Interviewer: The target is trans-aconitate 2-methyltransferase from Stieleria varia.

Target sequence: MPEEAFWETLFDVDEIVDAFGWTGTDEPRDRHAIEFGCGYGSFTAALKDVFRGRLDCFELEPEMICRTKARIPEGCSTVHFHALDFLAEPWPSESRGAEVAILFHMLHLDDPLSLLRRVSEHLAPGGTLAVLHWRSDRETPRGPAMNTRPTLADLEHWADELNARSLTTLNLTRSPHHFAASIELP

Starting binder: QFSEEELADFYARRMGVSEEAARRAARGDMSKEELRRARGAYYPGNLTPRESEMLLRIIRLAEANQ

Structure prediction before any mutation:
Amino acid sequence: MPEEAFWETLFDVDEIVDAFGWTGTDEPRDRHAIEFGCGYGSFTAALKDVFRGRLDCFELEPEMICRTKARIPEGCSTVHFHALDFLAEPWPSESRGAEVAILFHMLHLDDPLSLLRRVSEHLAPGGTLAVLHWRSDRETPRGPAMNTRPTLADLEHWADELNARSLTTLNLTRSPHHFAASIELP
Amino acid sequence: QFSEEELADFYARRMGVSEEAARRAARGDMSKEELRRARGAYYPGNLTPRESEMLLRIIRLAEANQ
């Protein structure tokens, strides 16, 4: 599929995962994350290798779940797909207490703060909001209209509203169209 | 601003539906399942900015009709 192949040339999955500091941890523990929208599954295989305790994937389109499952080894018991509209439906109780929310390419919403408050309440205390999005300060080959994209000022505002412990922007050199940030919750 | 014809042409091409279904979509006349699929195509953010704007316009029309 030309669109999917081109899409995946626009960012470097390994760089992004490394930038968030999830790879190379020395702690022998199984971590739990929620991926908000799996899309083509471009990140899901890498995320499952990092979040080996449990990865919950919320995705509106069952067909996208099927495509993403095709990228995951048969018999993988730690990745759980949930066909749901996470903006409108209850979230599975088994996803509660996750340590990280993966919010990649999805914060071009009418009310991102409302979603982020809900995520904050659902994660374990001290959880992380991992944000990746098309840059708002330049044209990009893909992405929503510029005025719908989160800005650093938006993230600062949201972090303040969530009483975050920190907001850290991350350096991406192999993914020049993208902006990444980590928000650490109380 | 987008004409109804421009929205329909885009939607037919992008969503792979009939011209008739695309014309209905361009007017905001979509079933709940069609609206769900349109949202699923919009949220990944993998369209060009212009295409994203057109699809969002269609979604908003459909939401106003629900």

Designer: Every structure and outcome here is computed, with no experiment behind it.

Interviewer: What's the verdict on R36Q, Y42T and N46Y together? On the target, R36 pairs with E61 and touches L60, Y42 contacts H108, and N46 meets W7, Y40 and R142.

Designer: Unfavorable: weaker predicted binding. No reliable pose emerges, and any of the three could be responsible.

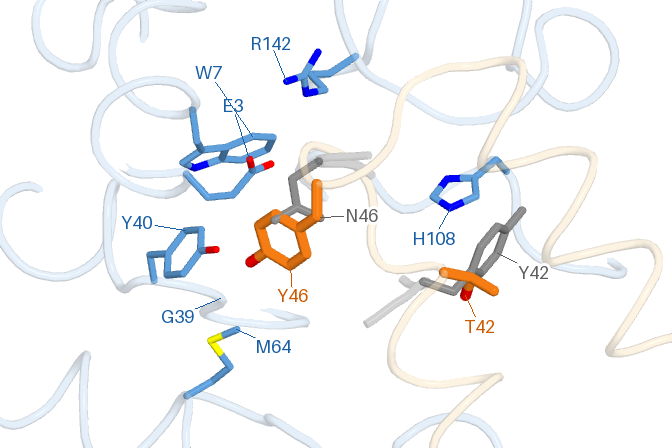
N46Y and Y42T near target W7, Y40 and H108, with old side chains gray, new ones orange and target residues blue. Here and below, any dashes link polar atoms that lie close in one sampled model; a bond that most other predictions lack is treated as absent in the text.

Interviewer: Is R14L with R36K predicted to be tighter or looser than the starting design? Those arginines form salt bridges with target E3 and E61.

Designer: Looser, as modelled, with uncertain placement. Leucine cannot form a salt bridge, and lysine may not reach as arginine does.

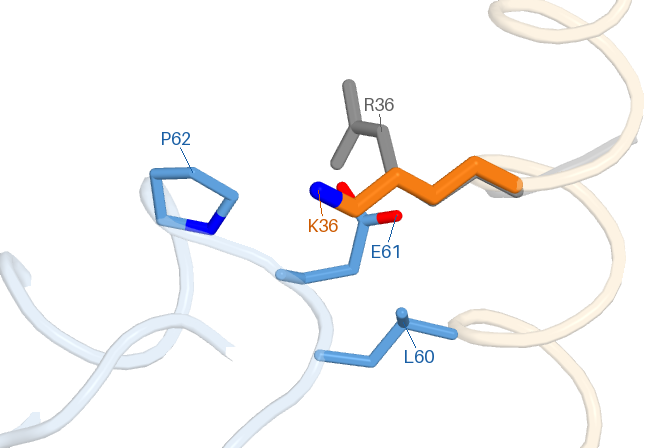
R36K overlaid on the earlier pose, beside target L60 and E61.

Interviewer: A colleague expects R14L, N46E and L47P to weaken binding. Do you agree? Besides the R14 and N46 contacts, this involves L47's backbone hydrogen bond to target G143.

Designer: Yes, predicted binding is far weaker, with no dependable pose. Proline lacks a backbone amide hydrogen, which might disrupt this loop, but its effect isn't isolated.

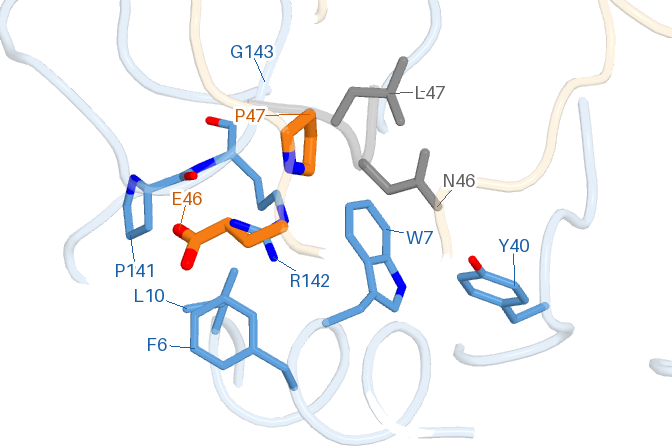
N46E and L47P overlaid on the earlier pose, near target Y40, R142 and G143.

Interviewer: What about E53I? Binder E53, in helix 4, has no stable target contact.

Designer: Very unfavorable for predicted binding, and the pose is unresolved. Lost contacts can't explain it; perhaps a beta-branched side chain suits this helical position poorly.

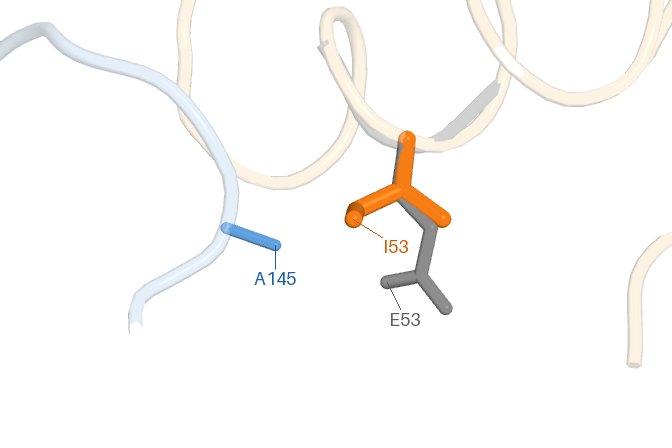
E53I overlaid on the earlier pose, near target A145.

Interviewer: Is the modelled binding tighter or looser with R60N? Binder R60 forms a salt bridge with target D110.

Designer: Neither; predicted affinity is about the same, so the starting design stays. Asparagine makes no lasting contact, suggesting the bridge contributes little here.

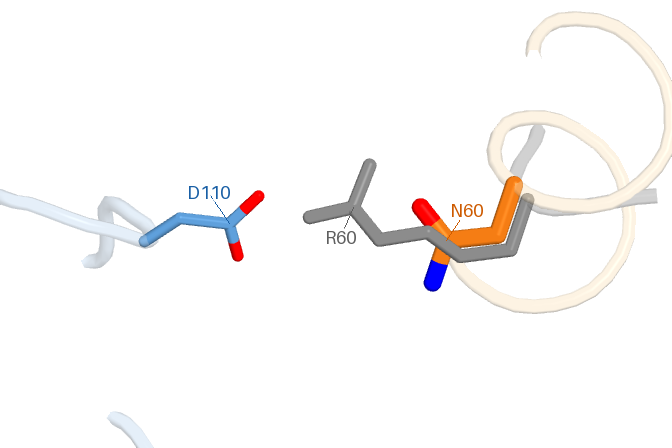
R60N beside target D110.

Interviewer: My colleague suspects R14K with R60K is predicted to bind more poorly. Is that so? The arginines pair with target E3 and D110.

Designer: No, it's predicted to bind more strongly and becomes the current lead. K60 keeps the D110 bridge, while K14 only grazes E3. The contacts don't explain the gain.

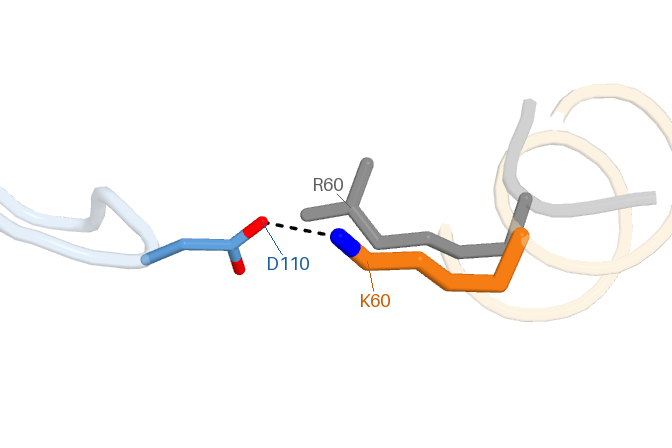
R60K beside target D110.

Interviewer: What's the verdict on K14R, G45F and K60R? The lysines revert, and G45's backbone hydrogen-bonds to target W134 and G143.

Designer: Unfavorable: weaker computed binding. R60 bridges to D110, but R14 finds no stable partner. F45 rests against G143 and P144 without either backbone bond, and binder N46 rearranges its hydrogen bonds. The loop may need glycine's flexibility, though the reversions could also matter.

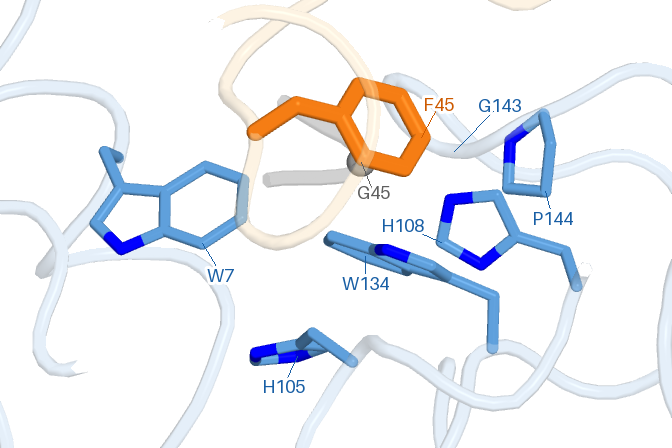
G45F near target W134, G143 and P144.

Interviewer: Is P49E with K60G computed to be tighter or looser than the current lead? P49 sits against target R142, and K60 pairs with D110.

Designer: Looser, by prediction. E49 touches target A145 and bonds to the backbones of G143 and M146, but the D110 bridge and binder G45's bond to G143 disappear. Losing proline's rigidity or adding glycine to a helix could outweigh the new contacts.

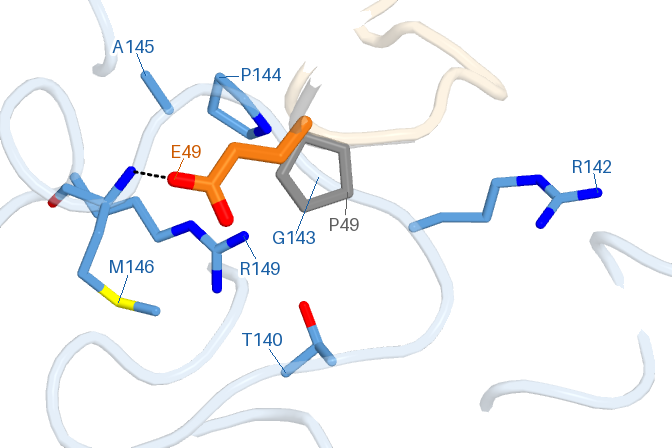
P49E near target R142, G143, A145 and M146.

Interviewer: Is the mutant with K14R, R39L and E53V predicted to bind more poorly, as my colleague thinks? In the current lead, R39 pairs with target D85, while K14 and E53 just brush E3 and A145.

Designer: Yes, far more poorly in the prediction, with no trustworthy pose. Leucine cannot balance D85's charge, and valine is beta-branched like isoleucine. Either might hurt.

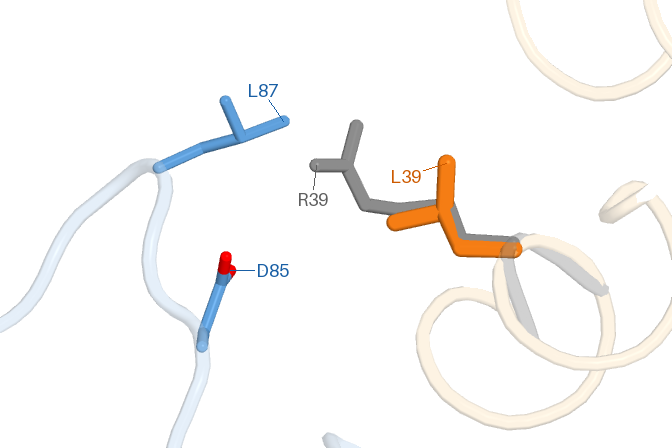
R39L overlaid on the earlier pose, near target D85 and L87.

Interviewer: What's the verdict on Y43L, P44I and R57Q? Y43 touches target L109 and makes a backbone hydrogen bond to H108. P44 skims W7 and H105, and R57 has no consistent partner.

Designer: Favorable: stronger predicted binding, making this the current lead. L43 keeps the H108 bond, I44 nestles against target Y40, and Q57 stays free. Binder Y42 gains contacts with H108, P144 and T148, although G45's bond to W134 and N46's backbone bond to R142 go. Better hydrophobic fit is plausible, but no single mutation can take credit.

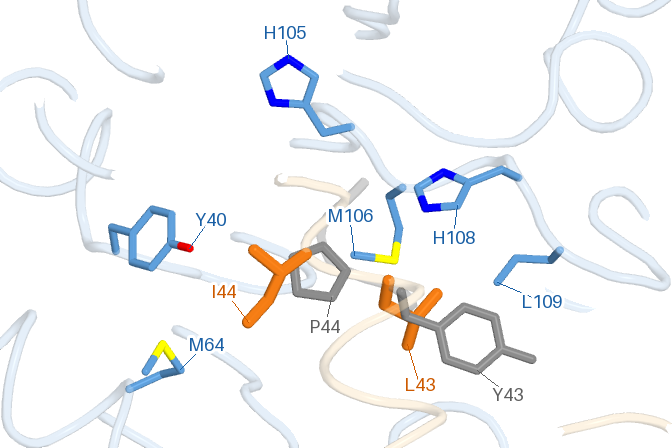
Y43L and P44I near target Y40, M106, H108 and L109.

Interviewer: Is predicted binding tighter or looser with L43F and I44T? Those positions hold the H108 bond and the Y40 contact.

Designer: Looser, as computed. F43 lies against H108 and L109, and T44 still meets Y40, but the backbone bond at 43 goes. Binder Y42 also loses its bonds to H108 and T148, and G45 its bond to G143. The bulkier ring may shift this segment, and threonine offers less hydrophobic surface.

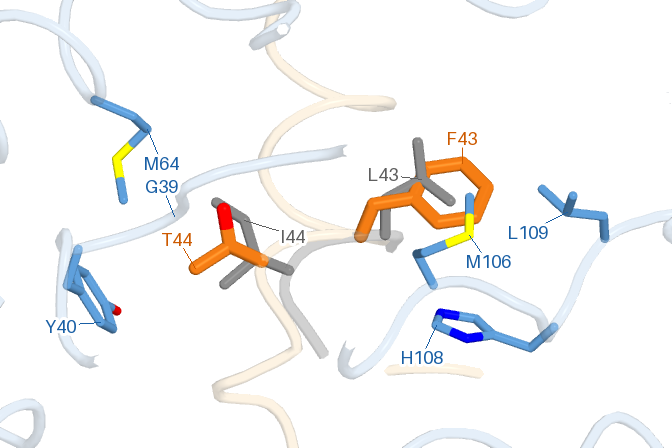
L43F and I44T near target Y40, H108 and L109.

Interviewer: My colleague expects weaker binding from L43S, N46G and E53N. Your opinion? L43 bonds to target H108, and E53 contacts A145. N46 lies against W7 and Y40 and hydrogen-bonds to Y40, R142 and E3's backbone.

Designer: The prediction agrees: much weaker. S43 and N53 keep their contacts and binder G45 gains a bond to W7, but G46 manages only a backbone bond to R142. Losing asparagine's network is a likely contributor.

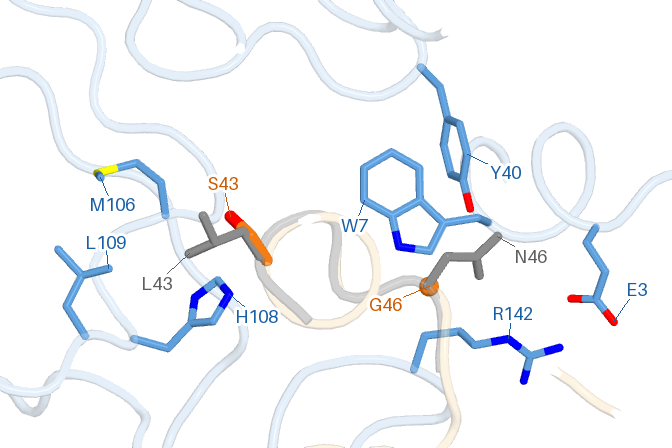
N46G and L43S near target W7, Y40, H108 and R142.

Interviewer: What's the verdict on Y42T with I44F? Y42 touches target H108 and P144 and hydrogen-bonds to H108 and T148. I44 contacts Y40.

Designer: Strongly unfavorable for predicted binding. T42 retains only the backbone bond to H108, and F44 moves to target G37, F86 and M106. Binder L43 gains L109 but loses its H108 bond, and the G45–G143 and K60–D110 links break. That suggests a displaced binder.

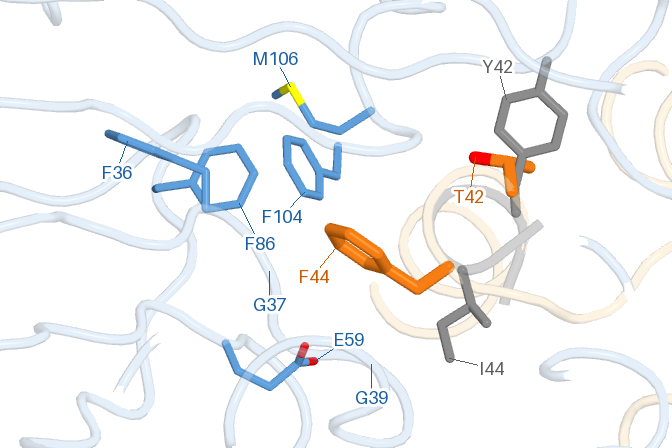
I44F and Y42T, with target G37, F86 and M106.

Interviewer: And Y42S alone, changing that same tyrosine: is it predicted to be tighter or looser?

Designer: Looser, in the model. Serine keeps the backbone bond but loses the packing against target H108 and P144 and the bond to T148. This single mutation suggests the tyrosine side chain matters.

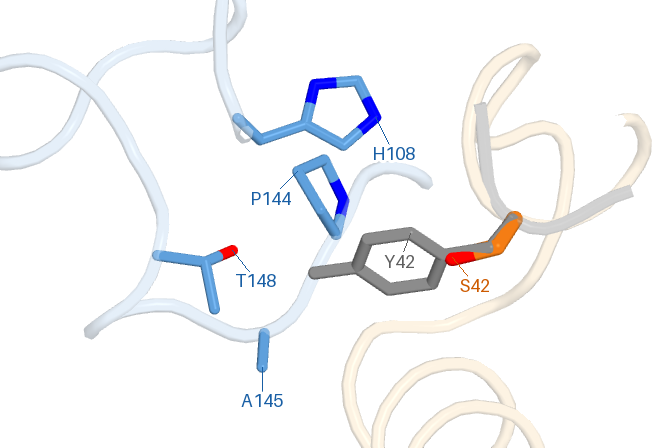
Y42S near target H108, P144 and T148.

Interviewer: Is my colleague right that E53A is predicted to bind more poorly? E53 rests on target A145 in the current lead.

Designer: No, predicted binding is stronger, and it takes the lead. A53 only grazes A145; binder R39 regains its D85 bridge, while Y42 loses its T148 bond. Alanine, like glutamate, favors helices more than isoleucine, valine or asparagine do, and its small size may let the binder settle closer.

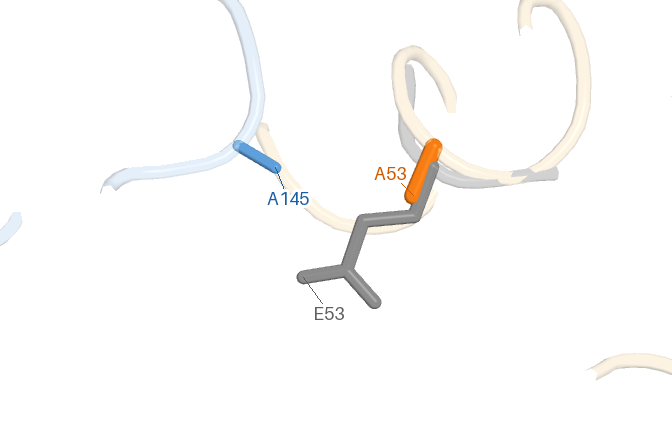
E53A beside target A145.

Interviewer: Which design is best overall?

Designer: That one, carrying R14K, Y43L, P44I, E53A, R57Q and R60K. It has a confident modelled interface and far better predicted binding than the start.

Its sequence: QFSEEELADFYARKMGVSEEAARRAARGDMSKEELRRARGAYLIGNLTPRESAMLLQIIKLAEANQ

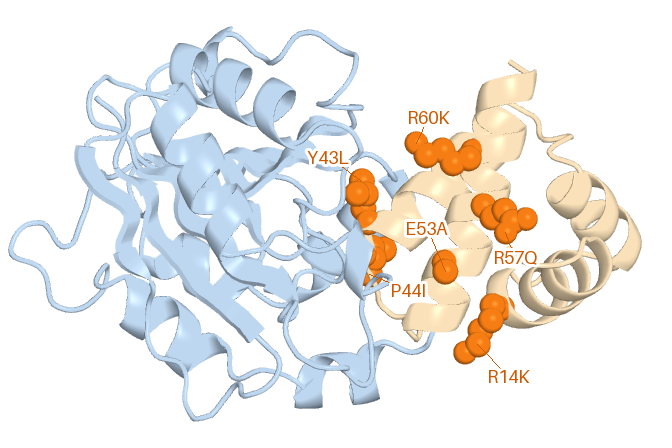
The final complex, with the target pale blue, the binder pale orange and side chains changed from the start as orange spheres.

Interviewer: So what does this target want from a binder?

Designer: The predictions favor an interface centered on binder positions 42 to 47. That means tyrosine at 42 against target H108 and P144, leucine at 43 against M106 and H108, and isoleucine at 44 against G39, Y40 and M64. G45 and L47 bond to G143's backbone, while N46 links E3, W7, Y40 and R142. Nearby, P49 meets R142, S52 meets G143 and P144, and alanine suits 53. Arginines at 36 and 39 complement target E61 and D85, whereas the bridge from 60 to D110 looks optional.

The clearest things to avoid are shrinking Y42 and putting a beta-branched residue at 53. Phenylalanine at 43 to 45 and replacements of N46 also look unfavorable, though those appear only alongside other mutations.